Interviewer: How does a small protein grip an exposed beta strand, where backbone groups need hydrogen-bond partners and greasy side chains need cover from water? The target is the probable chemoreceptor glutamine deamidase CheD from an unclassified Nitrospirota.

Target sequence: MHYTDRPALVITVLGSCLSVTMHDRRLGIAGICHGLLPECEDKRSCPSRCSDGFRYVECSIRQLIRLFDKAGSRRRDIEVKCFGGADMFTRRIEKPGLVSVGRQNITTAEKLLNREGLRIVKQDVGGLGGRKVLFYTHTGEVLLKRLSSAAAPLAGGKDASGKVNHP

Starting 84-residue minibinder: MKTLYEAFKEVAKEYFGEDFDEEEVKKLLAEDDDDDSEFSYIFKNIKLVKLNQGGNTFFIFYPNGPSKEELKKFLEEVSRRFNQ

Structure prediction before any mutation:
Amino acid sequence: MHYTDRPALVITVLGSCLSVTMHDRRLGIAGICHGLLPECEDKRSCPSRCSDGFRYVECSIRQLIRLFDKAGSRRRDIEVKCFGGADMFTRRIEKPGLVSVGRQNITTAEKLLNREGLRIVKQDVGGLGGRKVLFYTHTGEVLLKRLSSAAAPLAGGKDASGKVNHP
Amino acid sequence: MKTLYEAFKEVAKEYFGEDFDEEEVKKLLAEDDDDDSEFSYIFKNIKLVKLNQGGNTFFIFYPNGPSKEELKKFLEEVSRRFNQ
């Protein structure tokens, strides 16, 4: 997760993870988060600074909302965009009634953002391939390139995205 | 396809000449699956950050100097070449 009031270029690559961008043009603030998994199952002892929270779509989105609320942002001034949630391995969805992690991440984000009164103004989610995301924090603009599973590594250190699904 | 390091190096050479630690920047701009970490490097008033968090990697490029407009153009060209 990254939150800033400074002009920046943020670059990331997505597989089944869901990324959410938020931009308030009036306040000149922006943020981006990732979630690998839809939500944390252990809610009995949630510390104020949970180190695992960044793994979860729900926790990550809530943290971004808190940062925007603290800055004095209004819901109608926040542009929200969603990307990712690909189903990278169809072979893992063999049981009837199972939904891919990518699809679960998408559904979790949509429900939470709607409940919080945040409108998703653009999304590019689901499918079978990964995505390169380039986020310009000063304009809220997102550039996106869809990847095939055979695409070259992002930064020269990874093979095609099929190996980046988290355990 | 160009890696992020290759795109950065080409544009940095054109805009500022080549005056950075190539091994350090190449390592910085490479994805890895390390635990939560943050590394940064400063080159010609550009701050490069690699943030590993929650199993995800972010590469963040800040203009860090008085001429923000020239640095924005630099970053736009890096982005264009990386996204080809």

Designer: Every structure and outcome here is computed, and no affinity is measured. The binder lays its third strand alongside target Leu9 to Thr12, pairing backbone with backbone, while its third helix covers target Leu9, Ile11, Lys132, Leu134 and Tyr136. Each trial is compared with the parent, the best design so far.

Interviewer: What does F58H do in that third strand?

Designer: Predicted affinity is lower, with no reliable pose. Binder Phe58 rests against target Met1, Val10, Thr12, Ile32 and His34. A smaller, more polar histidine probably covers this largely nonpolar patch less well.

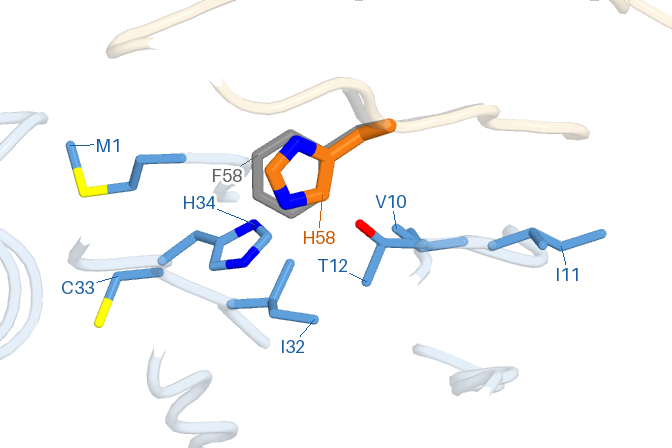
F58H is shown with the old side chain in gray, the new one in orange and target residues, including Val10, Ile32 and His34, in blue. These views use one predicted model apiece and draw its polar contacts as dashes; a bond that most other predictions lack is treated as absent in the text.

Interviewer: And I60Y, on the same face of the strand?

Designer: It is predicted to bind much more weakly. Binder Ile60 sits against target His2 and Val10, whereas the tyrosine variant finds no convincing placement. The ring may be too bulky for that space.

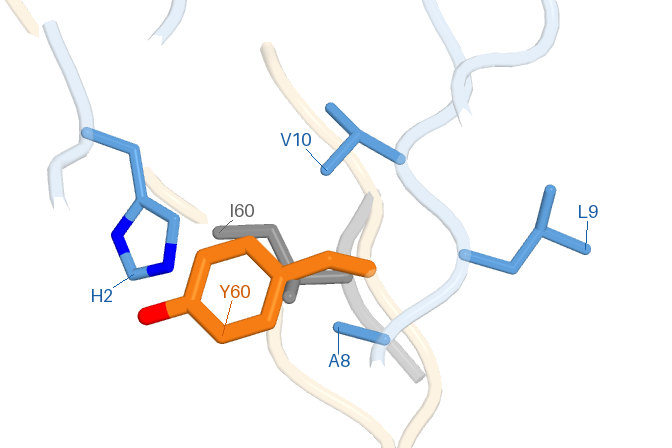
I60Y appears beside target His2 and Val10.

Interviewer: What about L71F in the third helix?

Designer: The modelled interaction gets stronger, so this becomes the parent. Binder Leu71 has no consistent target contact, and Phe71 just grazes target Pro7. Target Tyr136 also trades contact with binder Glu76 for Leu75. The larger ring may adjust how the helix sits, since its own contact explains little.

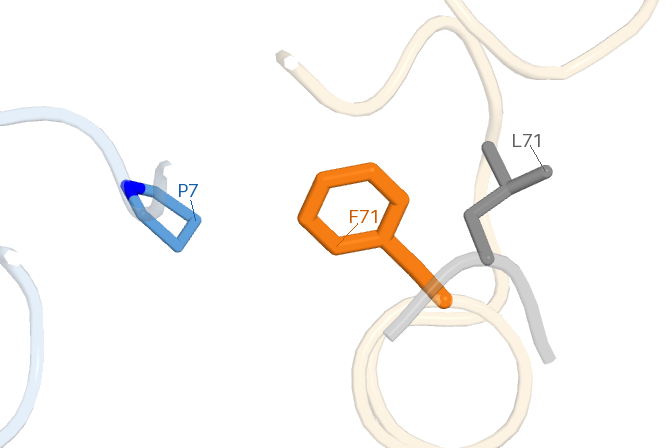
L71F is shown near target Pro7.

Interviewer: How does L51F fare in the second strand?

Designer: It is predicted to diminish binding sharply. Binder Leu51 brushes target Met1 and His2, and phenylalanine brushes only Met1. Further away, binder Tyr62 loses a hydrogen bond to target Thr4, and binder Asn83 lets go of target Lys145. The ring may disturb the binder's own packing.

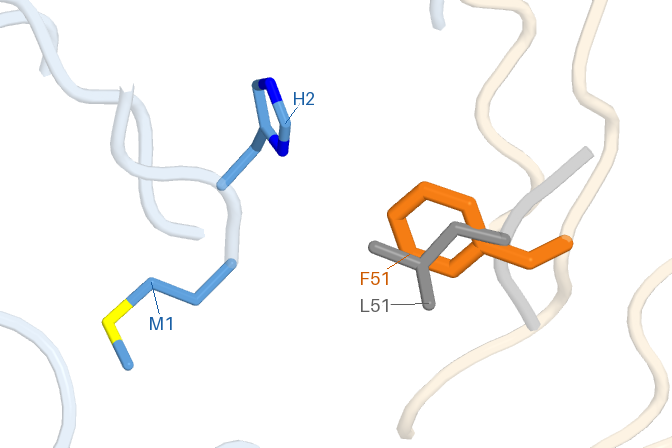
L51F is drawn with target Met1 and His2.

Interviewer: What happens with F82W, near the end of the third helix?

Designer: Predicted affinity falls. Like Phe82, tryptophan lies against target Ile11 and Lys132 and hydrogen-bonds to Lys132 through its backbone, and it also reaches Val13. However, binder Leu4 loses target Ile11, and binder Leu75 loses target Tyr136. The double ring seems to crowd its neighbours.

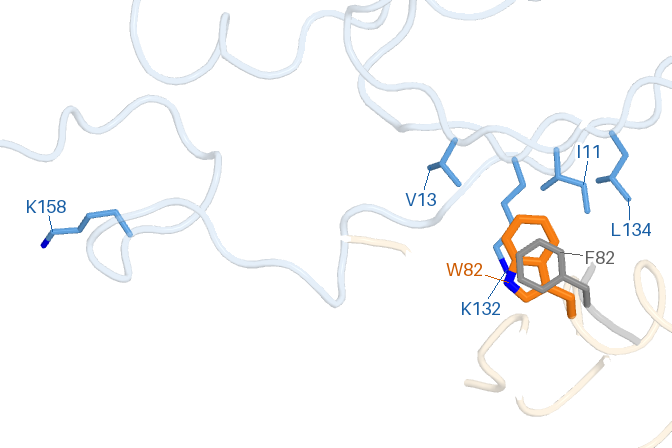
F82W appears with target Ile11, Val13 and Lys132.

Interviewer: And F82Q at the same position?

Designer: The modelled interaction gets far weaker. Glutamine still touches target Lys132 but gives up both the backbone hydrogen bond and the contact with Ile11. Alongside the tryptophan result, this suggests a site suited to a single aromatic ring, which a flexible amide cannot replace.

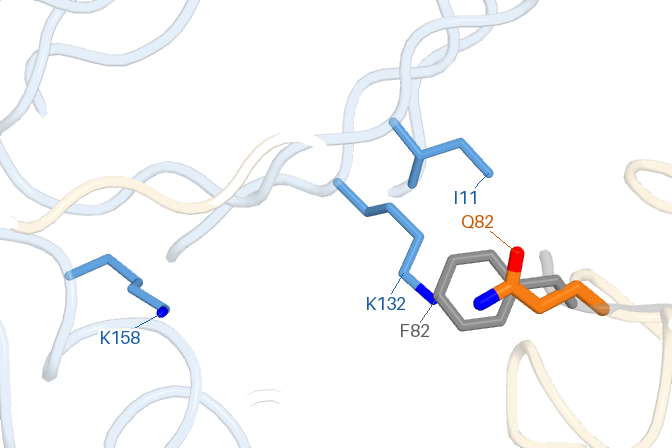
F82Q is shown beside target Ile11 and Lys132.

Interviewer: What does K72R do, earlier in that helix?

Designer: Predicted affinity is about the same, and the parent stays. Lysine and arginine both carry a positive charge, and both merely skim target His138.

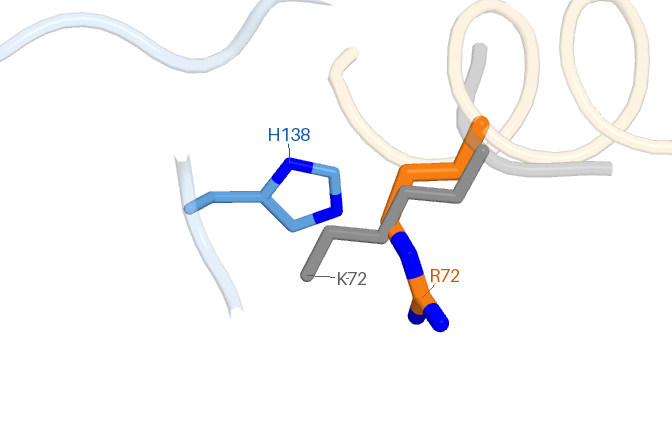
K72R is drawn near target His138.

Interviewer: What if the charge goes, with K72S?

Designer: Predicted binding is essentially unchanged. Serine has no lasting target contact, so neither length nor charge seems important here. Both substitutions at 72 also lose the contact between binder Leu75 and target Tyr136 without evident cost.

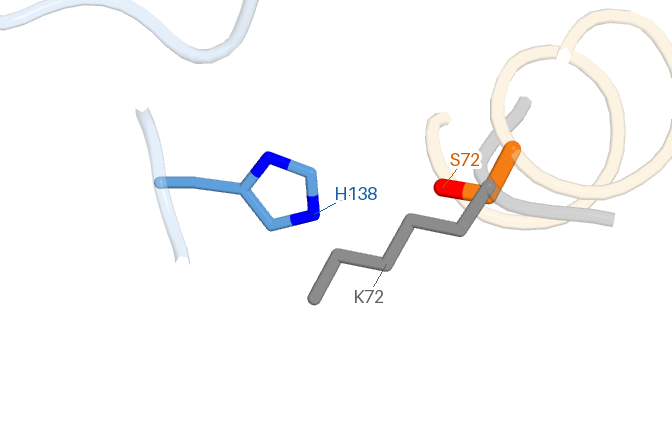
K72S appears near target His138.

Interviewer: How does I60L compare with the parent?

Designer: It is predicted to bind more weakly. Leucine still meets target His2 and Val10, but binder Phe58 loses target Met1, and the hydrogen bonds to target Thr4 and Lys145 disappear. Isoleucine branches next to the backbone, which favors strands, so its shape may explain why it outperforms both leucine and tyrosine.

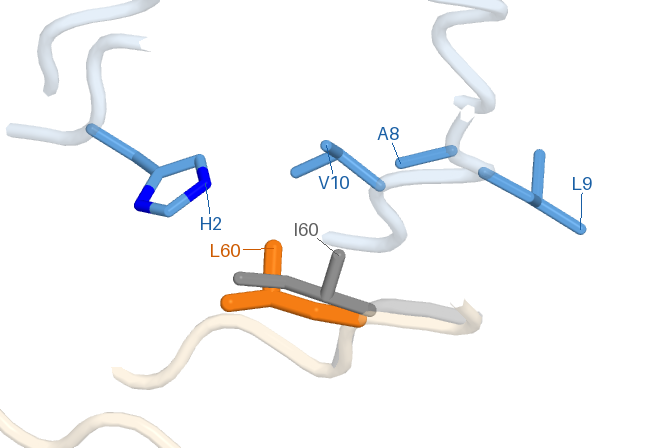
I60L is shown against target His2 and Val10.

Interviewer: What about N56W, at the start of the third strand?

Designer: Predicted affinity is much lower. Binder Asn56 hydrogen-bonds to both the backbone and side chain of target His34, and touches Leu36. Tryptophan spreads onto target Cys17, Asn165 and His166 as well, but those hydrogen bonds vanish and the binder shifts. The added surface apparently cannot replace a well-placed amide.

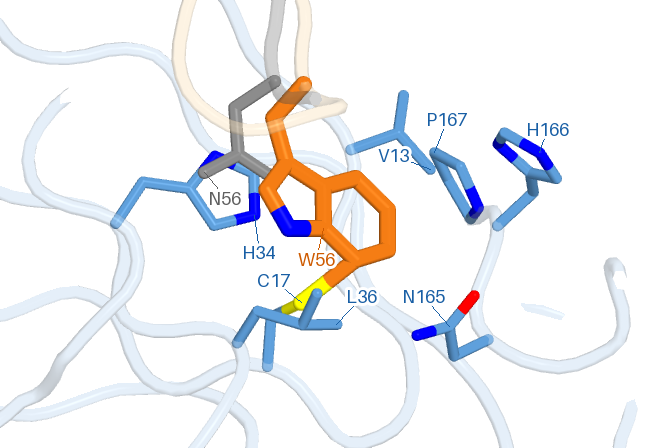
N56W is drawn with target Cys17, His34, Leu36, Asn165 and His166.

Interviewer: And F58Y+I60K together?

Designer: The pair is predicted to diminish binding greatly, and no dependable pose emerges. A hydroxyl and a positive charge enter positions that both cover target Val10. Burying polar groups there could be costly, though the effects of the two substitutions cannot be separated.

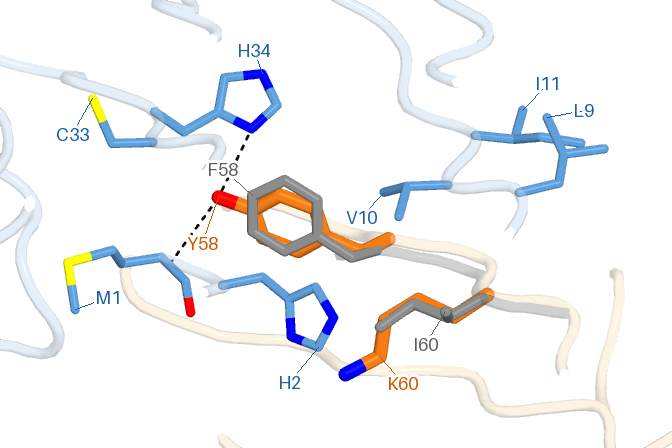
F58Y+I60K appears with target Met1, His2, Val10 and His34.

Interviewer: What does N83Y do at the tip of the third helix?

Designer: The modelled interaction holds about level, so it is not kept. Tyrosine retains the packing and backbone hydrogen bond that Asn83 makes with target Lys145. It adds contact with target Leu143 and Leu144, including a hydrogen bond to the Leu144 backbone. Why these bring no gain is unclear.

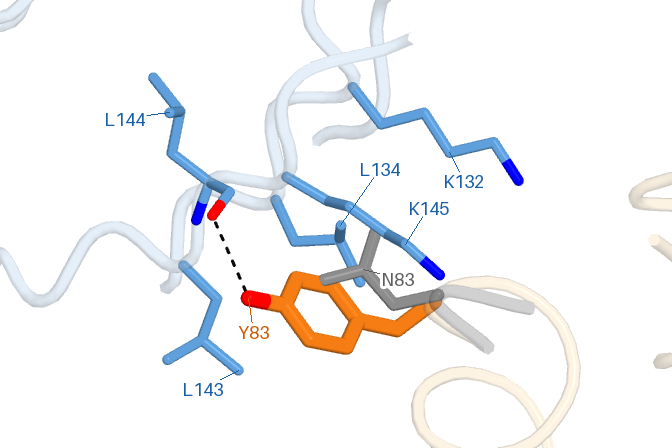
N83Y is shown beside target Leu143, Leu144 and Lys145.

Interviewer: How about L75V, in the middle of that helix?

Designer: It is predicted to boost binding, and joins L71F in the parent. Binder Leu75 touches target Leu9 and Tyr136, while valine here keeps only Leu9, although other models of this design show Tyr136 too. Binder Lys68 and Phe71 now settle against target Pro7, and Phe71 reaches Ala8. The shorter side chain may let the helix sit closer.

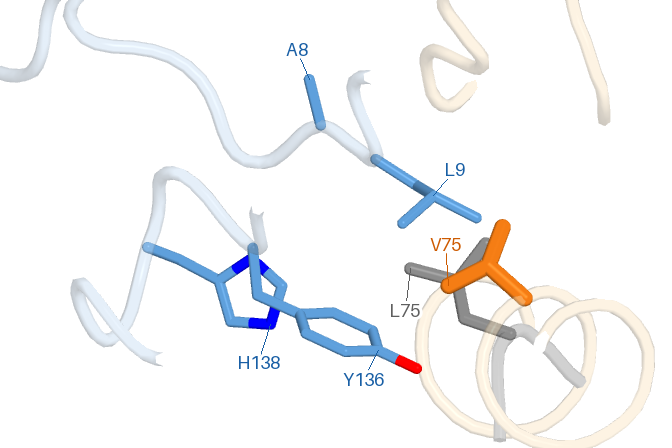
L75V is drawn with target Ala8, Leu9 and Tyr136.

Interviewer: What comes of F82Y+N83L?

Designer: Predicted affinity is higher, and both substitutions carry forward. Binder Tyr82 preserves the interactions with target Ile11 and Lys132 and adds Leu134. Binder Leu83 gives up target Lys145 and lies against Leu134 and Leu143. Better cover for these leucines is a plausible cause, but neither substitution can be credited alone.

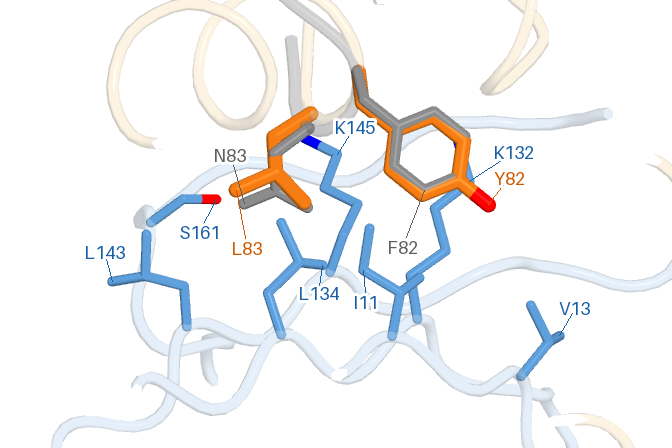
F82Y+N83L appears with target Ile11, Lys132, Leu134 and Leu143.

Interviewer: Back in the third strand, what does F58V+F61Y do?

Designer: That design is predicted to bind far more weakly. The strand slips by two residues, so binder position 61 pairs with target Pro7 instead of Leu9, and binder Phe59 takes over Leu9. Val58 meets only target His2 and Val10, and binder Asn56 leaves target His34. The large ring at 58 may help fix the alignment, but F61Y could also contribute.

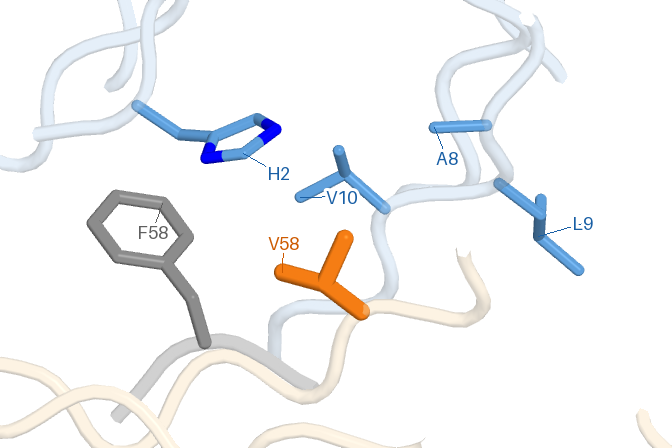
F58V is shown near target His2 and Val10, with the old binder laid onto the new pose.

Interviewer: And V75E+Y82F in the helix?

Designer: Predicted affinity hardly moves, and the parent is retained. Binder Glu75 touches target Leu9 and Tyr136 as valine does, presumably through its carbon chain, and Phe82 matches the contacts of tyrosine. Binder Lys68 and Phe71 lose target Pro7, while binder Phe61 gains target Leu9 and Ile11. The hydroxyl at 82 looks dispensable, unless the two substitutions offset each other.

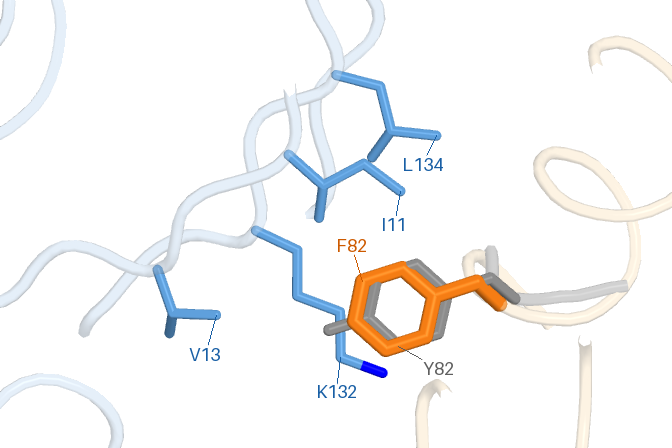
Y82F is drawn with target Ile11, Lys132 and Leu134.

Interviewer: What about G54V+F59Q, in the loop before the third strand and the strand itself?

Designer: The modelled interaction gets much weaker. Binder Gly54 lightly touches target Leu36, Phe54 and Arg55, whereas valine makes no stable contact. Binder Gln59 keeps the backbone pairing with target Ile11, but binder Gln53 loses target Phe54, and binder Asn56 loses its bond to the target His34 side chain. Valine may strain the turn, or losing the ring at 59 may loosen the binder's core.

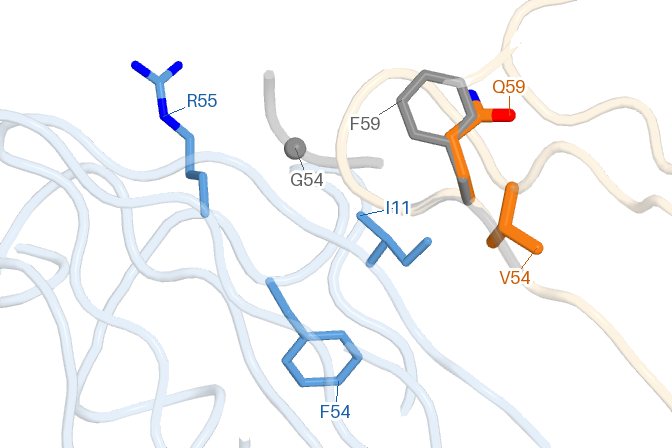
G54V+F59Q appears with target Ile11, Phe54 and Arg55.

Interviewer: Which design is best overall?

Designer: The one carrying L71F+L75V+F82Y+N83L, all in the third helix. It is predicted to bind much more tightly than the starting design, with a confidently modelled interface.

Final sequence: MKTLYEAFKEVAKEYFGEDFDEEEVKKLLAEDDDDDSEFSYIFKNIKLVKLNQGGNTFFIFYPNGPSKEEFKKFVEEVSRRYLQ

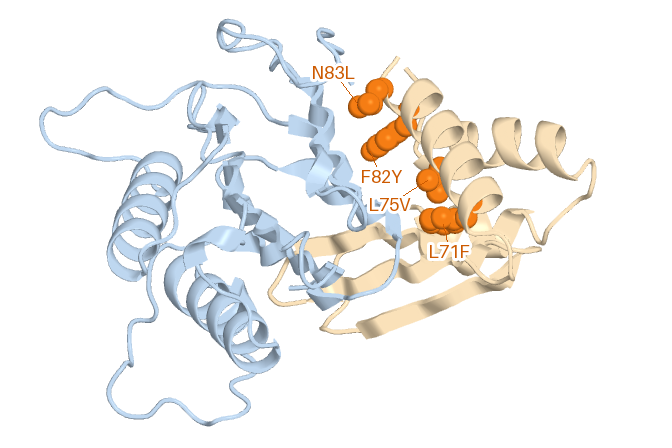
The whole final complex shows the target in pale blue and the binder in pale orange, with side chains that differ from the start as orange spheres.

Interviewer: So what does this target want from a binder?

Designer: The predictions favor a strand held in register, with binder positions 57, 59 and 61 hydrogen-bonding through their backbones to target Thr12, Ile11 and Leu9. They favor phenylalanine at 58 and isoleucine at 60 over target Val10, and asparagine at 56 to bond with target His34.

On the binder's helix, they favor phenylalanine at 71 near target Pro7, and valine over leucine at 75 against target Leu9. Position 82 suits phenylalanine or tyrosine against target Ile11 and Lys132, accompanied by leucine at 83 over target Leu134 and Leu143. Position 72 looks tolerant.

They argue against large rings at binder positions 51, 56 and 60, polar replacements over target Val10, tryptophan or glutamine at 82, and changing Gly54 and Phe59 together. Extra contacts offer little predicted benefit when they displace those already holding the binder in place.